Q: The target is a kinase from Bacillales, possibly just one domain of it.

Target sequence: MATFLLGDYVTAHYKTGKYIGEIAEDRGHVYVVKVLAVLKHPQQGDLHNPGQTENVFFHQRKALSFSEKANVSKSVVKPFNGDIPDYQQSLKQAVDQLKNKLQKDNAFNQKATRQLEQLEQQYFG

Starting nanobody: DVQLQESGGGLVQAGGSLRLSCAASGSLSDYNLVGWWRQAPGKEREFVARILSSGIIQLADSVKGRFTISIDSAENTLALQMNRLKPEDTAVYYCFARKRKQYWGQGTQVTVSS

Backbone model:
Amino acid sequence: MATFLLGDYVTAHYKTGKYIGEIAEDRGHVYVVKVLAVLKHPQQGDLHNPGQTENVFFHQRKALSFSEKANVSKSVVKPFNGDIPDYQQSLKQAVDQLKNKLQKDNAFNQKATRQLEQLEQQYFG
Amino acid sequence: DVQLQESGGGLVQAGGSLRLSCAASGSLSDYNLVGWWRQAPGKEREFVARILSSGIIQLADSVKGRFTISIDSAENTLALQMNRLKPEDTAVYYCFARKRKQYWGQGTQVTVSS
Repeated sequence: MATFLLGDYVTAHYKTGKYIGEIAEDRGHVYVVKVLAVLKHPQQGDLHNPGQTENVFFHQRKALSFSEKANVSKSVVKPFNGDIPDYQQSLKQAVDQLKNKLQKDNAFNQKATRQLEQLEQQYFG
Repeated sequence: DVQLQESGGGLVQAGGSLRLSCAASGSLSDYNLVGWWRQAPGKEREFVARILSSGIIQLADSVKGRFTISIDSAENTLALQMNRLKPEDTAVYYCFARKRKQYWGQGTQVTVSS
């Protein structure tokens, strides 16, 4: 497991999303990571029953915002050695990538795509 | 885009001192992180010393107590004072500044003879 210093740029998984961020704090068992860009948009819907649409737990999940801080397990943190993309551009690309993965016509993907379309209005107006 | 230009490298005997300087074309205070990395032949580039925008100074363990990093705001330069130099410090030293993009200088050779 790699050790990171304050100010190091990293990738980190947080819930079902993936981000580029900066180590803001080392709390021993977790890092506090400040978000700089989005690599993978969070999945939509119930995480406990992937692909299910049968109950009221179809959750909308926003990506973490620019400069938002999250506590992440040290095991999901990896070095990032490139340039940080523009946050808004990275968010748009991450949304588009997830929509592309949801193109198969089924009830789950239709609901997930609808959530992403609503989120797009919030992110981009 | 910032341009970074190192100076002050050279040949020095073990135990000696050198002061590296890095002139920047834009304000160093605008960057999240500025610092010095080095690369010895056949090795990967490694962190030496850096200053975060918060003012926190970080040094690699191998240089603690021997190297000092500072910014001269009036001259807009980043300096690395290297004391008690060892042959193991022989490397090309690079000035580095980072926001979203990373900017590197061309490097300056430091050679420490035994």

All structures and binding effects discussed here are computed, not measured.

With each chain numbered sequentially, the first nanobody mutant is p.Arg50Lys/p.Leu52Ile/p.Gln102Arg. How does it fare?

A: It is predicted to impair binding severely. In the starting nanobody's CDR2, Arg50 forms a salt bridge with target Asp8 and a hydrogen bond to the backbone of target Leu6, against which binder Leu52 rests. In CDR3, Gln102 hydrogen-bonds to the target backbone at Asn81 and Gly82. The mutant has no reliable pose, so the blame cannot be assigned. The starting design remains the template, the best design so far and the basis for the next mutant.

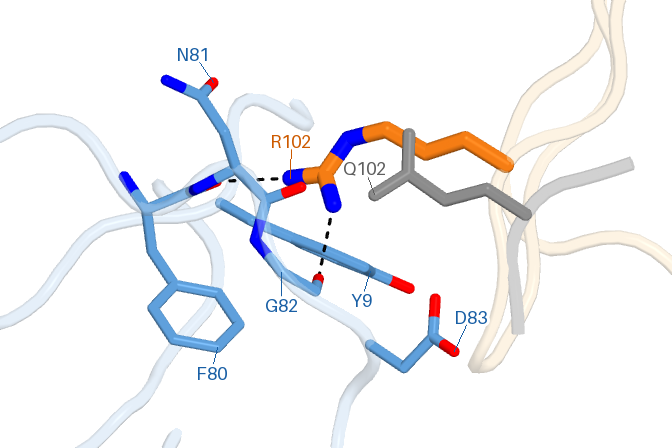
Substitution p.Gln102Arg near target Tyr9 and Phe80 to Asp83, with the old side chain gray, the new one orange and target residues blue. Dashes in these pictures mark polar contacts in a single prediction; the description keeps to bonds found in a majority of the models.

Q: What about p.Leu33Tyr/p.Ile56Trp?

A: This pair is also predicted to impair binding greatly. Binder Leu33, in CDR1, only grazes target Gly7, and binder Ile56, in CDR2, only grazes target Leu6. Larger rings could in principle extend such contacts, but no dependable complex emerges. One or both may fit poorly here, and the template stays.

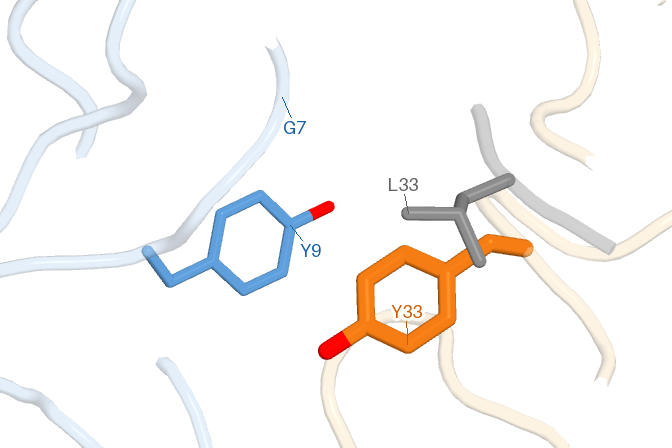
Substitution p.Leu33Tyr beside target Gly7 and Tyr9.

Q: And p.Leu33Phe/p.Ile56Leu/p.Arg100Tyr?

A: Predicted binding is badly impaired, so the template is unchanged. Besides those two marginal positions, this alters CDR3's Arg100, which lies against target Ile84 and Asp86 and shares a backbone hydrogen bond with Ile84. Tyrosine removes a positive charge beside an acidic residue. That may matter, but with three substitutions and no trustworthy pose it is only a guess.

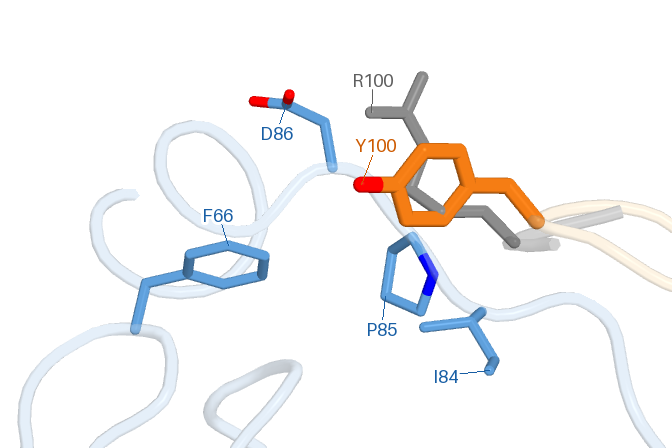
Substitution p.Arg100Tyr with target Phe66, Ile84, Pro85 and Asp86.

Q: What happens with p.Arg50Glu/p.Arg98Asn/p.Arg100Leu?

A: The mutant is predicted to impair binding sharply and is dropped. The template's Arg98, in CDR3, hydrogen-bonds to the backbone of target Gly7 and leans on target Tyr9. All three replaced arginines therefore touch the target, and the mutant cannot be placed reliably. Glutamate at position 50 is a plausible culprit, since it would face target Asp8 with a like charge.

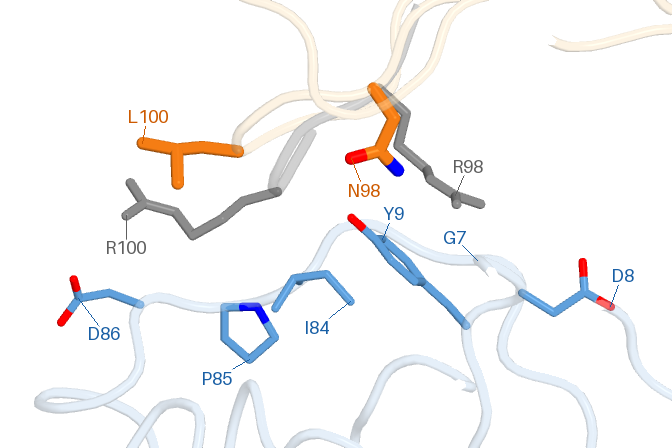
Substitutions p.Arg100Leu/p.Arg98Asn laid onto the template's pose, with target Gly7 to Tyr9 and Ile84 to Asp86.

Q: How does p.Arg50Ser/p.Ile56Ala/p.Arg98Gln do?

A: A large impairment of binding is predicted, and the template holds. Serine is uncharged and probably too short to reach target Leu6 and Asp8 as Arg50 does. Without a credible pose, though, its effect cannot be separated from those of the smaller side chains at binder positions 56 and 98.

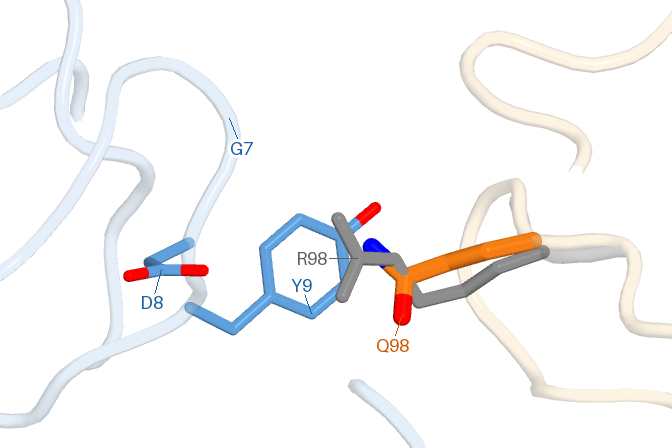
Substitution p.Arg98Gln laid onto the template's pose, with target Gly7, Asp8 and Tyr9.

Q: What about p.Leu33Arg/p.Leu52Phe/p.Lys99Arg?

A: This one is predicted to improve binding. Where leucine hardly reached the target, Arg33 hydrogen-bonds to the Gly7 backbone and to Tyr9, lies against Tyr9, and forms a salt bridge with Glu22. Arginine suits such a patch, offering a long stem to the ring and a charged tip to the polar groups. Binder Phe52 rests on target Gly7, whereas Leu52 rested on Leu6, and glycine's lack of a side chain lets a ring approach closely.

There are trades. In CDR3, Arg99 only brushes target Tyr9 and Ile84, without the hydrogen bond that Lys99's backbone made to Tyr9. Binder Gln58 loses its packing against target Leu5, and binder Arg98 moves its hydrogen bond from the backbone of target Gly7 to that of Gly82. Arg33 looks the likeliest contributor, but it is not tested alone. All three substitutions enter the template.

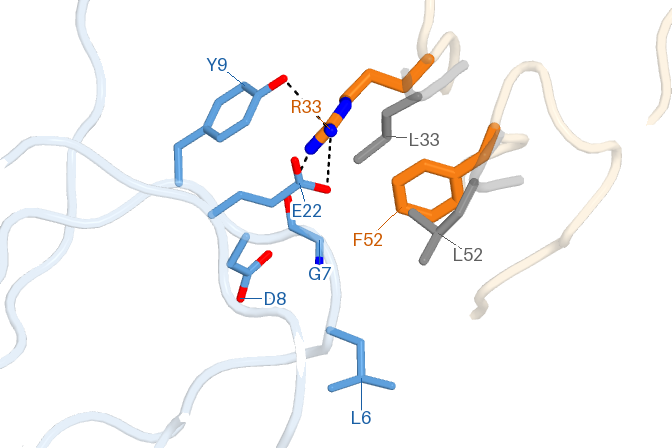
Substitutions p.Leu33Arg/p.Leu52Phe with target Leu6 to Tyr9 and Glu22.

Q: And p.Asn32Asp/p.Gln102Leu?

A: Predicted binding improves again, and this mutant becomes the template. The contacts do not explain why. In CDR1, Asn32 by now only skims target Tyr9, and Asp32 does the same. Binder Leu102 gives up glutamine's hydrogen bond to the backbone of target Asn81, while its own backbone still bonds to target Asp83. A polar side chain thus seems dispensable at position 102.

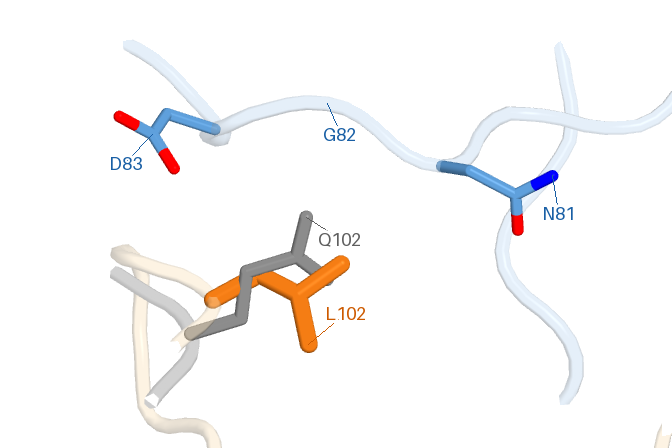
Substitution p.Gln102Leu beside target Asn81, Gly82 and Asp83.

Q: What happens with p.Tyr31Glu/p.Arg98Gln?

A: Together they are predicted to improve binding, and both are carried forward. Position 31, in CDR1, has no stable target contact with either side chain. Binder Gln98 keeps arginine's packing against target Tyr9 and its hydrogen bond to the Gly82 backbone, so those contacts need no positive charge. Binder Leu102 also settles against target Gly82, which may help. Since p.Arg98Gln was part of the fifth mutant too, that loss probably reflects its companion substitutions or the different template.

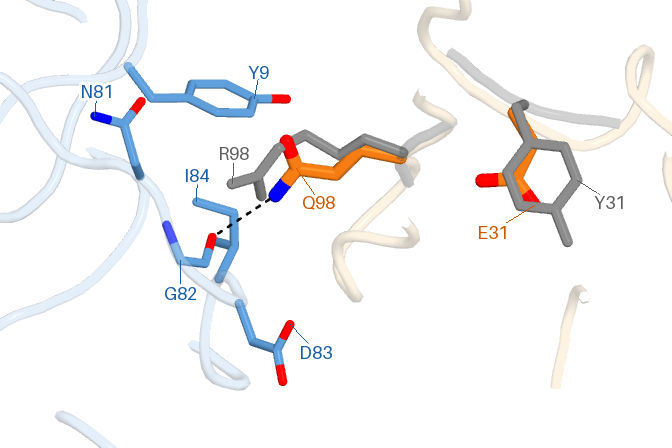
Substitutions p.Arg98Gln/p.Tyr31Glu with target Tyr9 and Asn81 to Ile84.

Q: How does p.Asp32Glu/p.Phe52Leu/p.Gln58Arg compare?

A: It is predicted to impair binding heavily and is set aside. In the template, Asp32 skims target Tyr9, Phe52 covers target Gly7, and CDR2's Gln58 hydrogen-bonds to the backbone of target Leu6. The mutant's placement is uncertain. Losing the ring or the glutamine could hurt, although the starting design does have a modelled interface with leucine at 52.

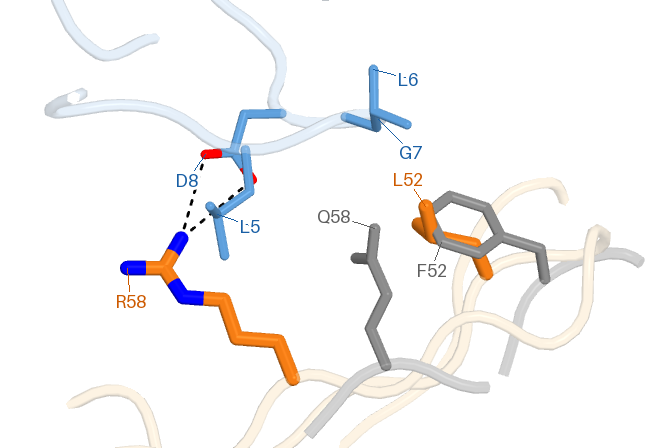
Substitutions p.Gln58Arg/p.Phe52Leu with target Leu5 to Asp8.

Q: What about p.Phe52Leu/p.Gln98Asn?

A: Binding is again predicted to be greatly impaired, leaving the template as it is. No convincing pose is available, but asparagine, one carbon shorter than glutamine, may fail to span target Tyr9 and Gly82. The recurrence of p.Phe52Leu also suggests that this template depends on the ring over target Gly7, though neither mutant isolates it.

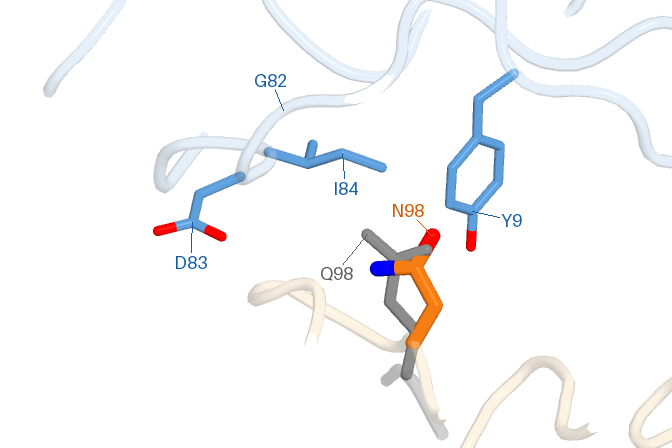
Substitution p.Gln98Asn with target Tyr9, Gly82, Asp83 and Ile84.

Q: And p.Asp32Tyr/p.Arg99Tyr/p.Arg100Tyr?

A: The three tyrosines are predicted to impair binding severely, and none is kept. Binder Asp32 and Arg99 have only glancing contact with target Tyr9. Arg100, however, now forms a salt bridge with target Asp86 in addition to its earlier contacts. Tyrosine cannot replace that charge, and the extra rings may crowd the interface, but there is no reliable pose to confirm either idea.

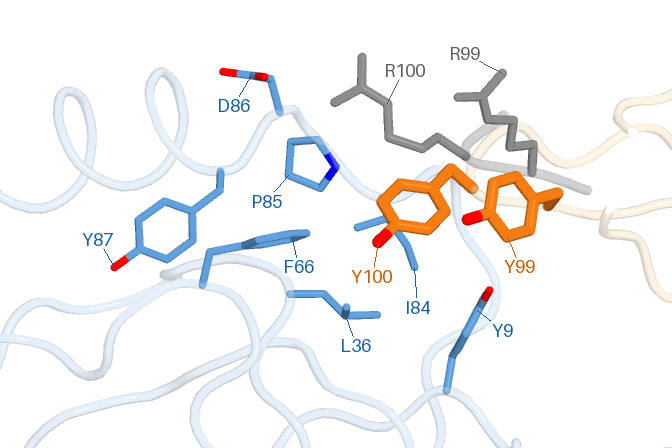
Substitutions p.Arg100Tyr/p.Arg99Tyr with target residues including Tyr9 and Ile84 to Tyr87.

Q: What does p.Arg33Glu/p.Leu102Ile do?

A: It strongly impairs predicted binding, so the template stands. Glutamate at binder position 33 would turn the salt bridge with target Glu22 into a repulsion. Isoleucine branches closer to the backbone than Leu102 and might sit less easily by target Gly82 and Asp83. The charge reversal is the more obvious suspect, though the mutant's binding mode is unresolved.

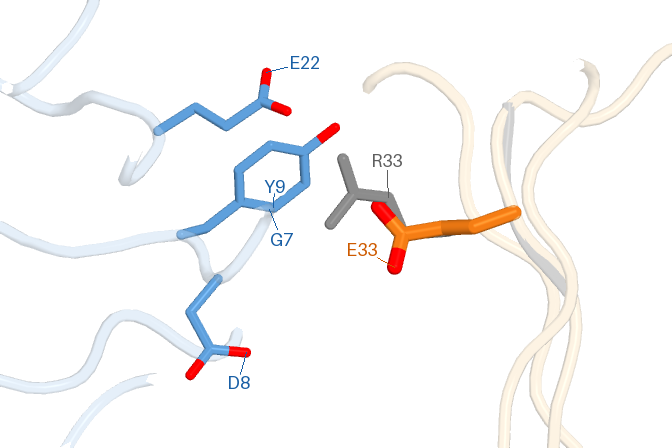
Substitution p.Arg33Glu laid onto the template's pose, with target Gly7 to Tyr9 and Glu22.

Q: How about p.Phe52Trp/p.Arg99Phe?

A: The prediction is greatly impaired binding, with no dependable pose and no change of template. Tryptophan may be too large for the place Phe52 occupies on target Gly7. Binder Arg99 scarcely meets target Tyr9, but replacing it removes a positive charge near an acidic surface, so either substitution could be responsible.

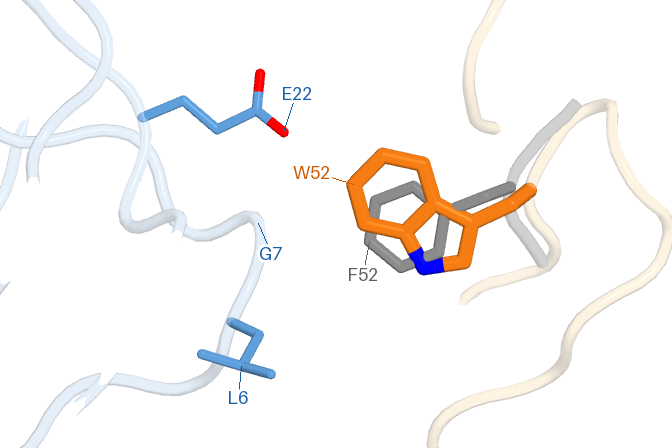
Substitution p.Phe52Trp beside target Leu6, Gly7 and Glu22.

Q: What happens with p.Arg33Lys/p.Gln58Tyr/p.Leu102Phe?

A: This combination is predicted to impair binding drastically and is discarded. Lysine keeps the charge but lacks the flat, branched tip that probably lets Arg33 engage target Gly7, Tyr9 and Glu22 at once. The new rings could also disturb Gln58's bond to target Leu6 and Leu102's fit on target Gly82. With the complex poorly defined, these remain possibilities.

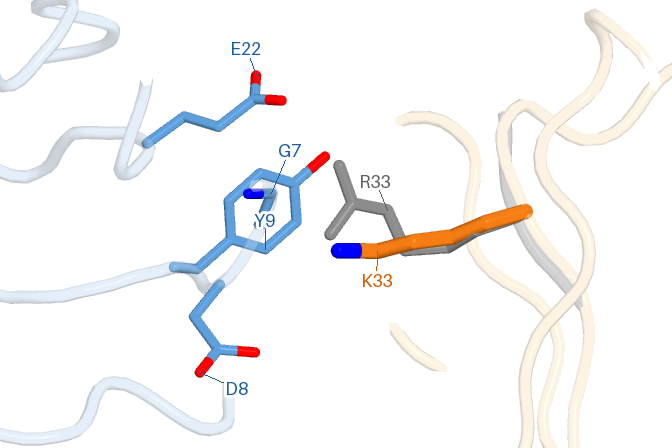
Substitution p.Arg33Lys laid onto the template's pose, with target Gly7 to Tyr9 and Glu22.

Q: And p.Asp32Glu/p.Leu102Phe?

A: Here too binding is predicted to be much impaired, and the template is retained. Binder Asp32 makes little contact, so suspicion falls on phenylalanine, perhaps too bulky beside target Gly82 and Asp83. Yet both substitutions occur only in mutants that cannot be placed reliably, this one included, so neither is cleared.

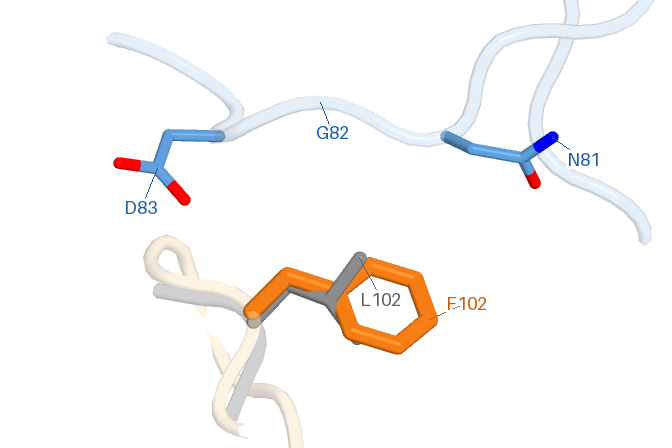
Substitution p.Leu102Phe beside target Asn81, Gly82 and Asp83.

Q: What about p.Arg50Lys/p.Leu102Arg?

A: It is predicted to impair binding severely and is not adopted. Lysine may not bridge target Asp8 and the Leu6 backbone as Arg50 does, while arginine puts a long, charged chain where Leu102 rests on target Gly82. The first mutant also carries Lys50 and Arg102, and likewise lacks a trustworthy pose, so their effects stay entangled.

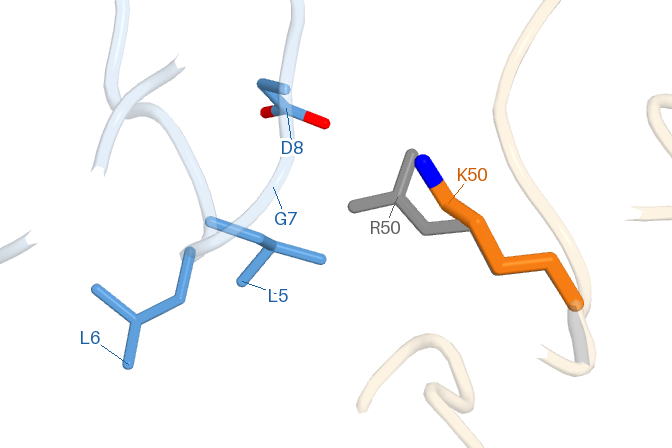
Substitution p.Arg50Lys laid onto the template's pose, with target Leu5 to Asp8.

Q: Which design is best overall?

A: The eighth mutant, which is predicted to improve binding greatly over the start. In all, it carries p.Tyr31Glu/p.Asn32Asp/p.Leu33Arg/p.Leu52Phe/p.Arg98Gln/p.Lys99Arg/p.Gln102Leu.

Its sequence: DVQLQESGGGLVQAGGSLRLSCAASGSLSDEDRVGWWRQAPGKEREFVARIFSSGIIQLADSVKGRFTISIDSAENTLALQMNRLKPEDTAVYYCFAQRRKLYWGQGTQVTVSS

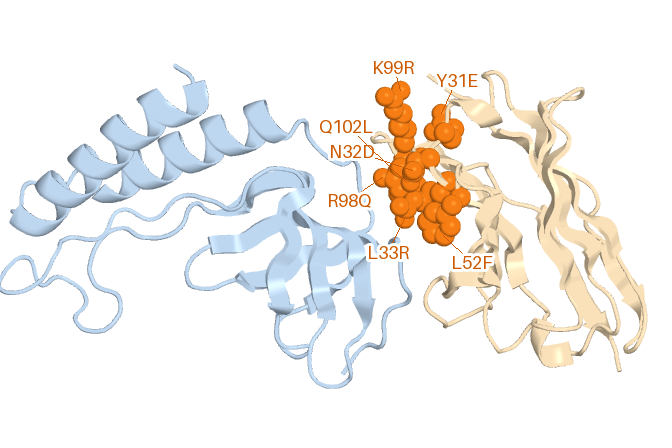
The final complex, with the target pale blue, the binder pale orange and side chains that differ from the start as orange spheres.

Q: What does this target want from a binder?

A: The predictions favor arginines at binder positions 33, 50 and 100, paired with target Glu22, Asp8 and Asp86 respectively, each residue also hydrogen-bonding to the target's backbone. Around them they favor nonpolar packing: framework Phe47 on target Leu5, Phe52 on target Gly7, and Leu102 on target Gly82. Binder Gln58 and Gln98 supply neutral hydrogen bonds to the target backbone at Leu6 and Gly82, while binder Lys101 lies against target Asp83.

They disfavor mutants that replace those arginines, even with lysine at 33 or 50, that shrink or enlarge Phe52, that shorten Gln98, or that put isoleucine, phenylalanine or arginine at 102. Every mutant combines substitutions, so these preferences are firmer for the combinations than for any single position.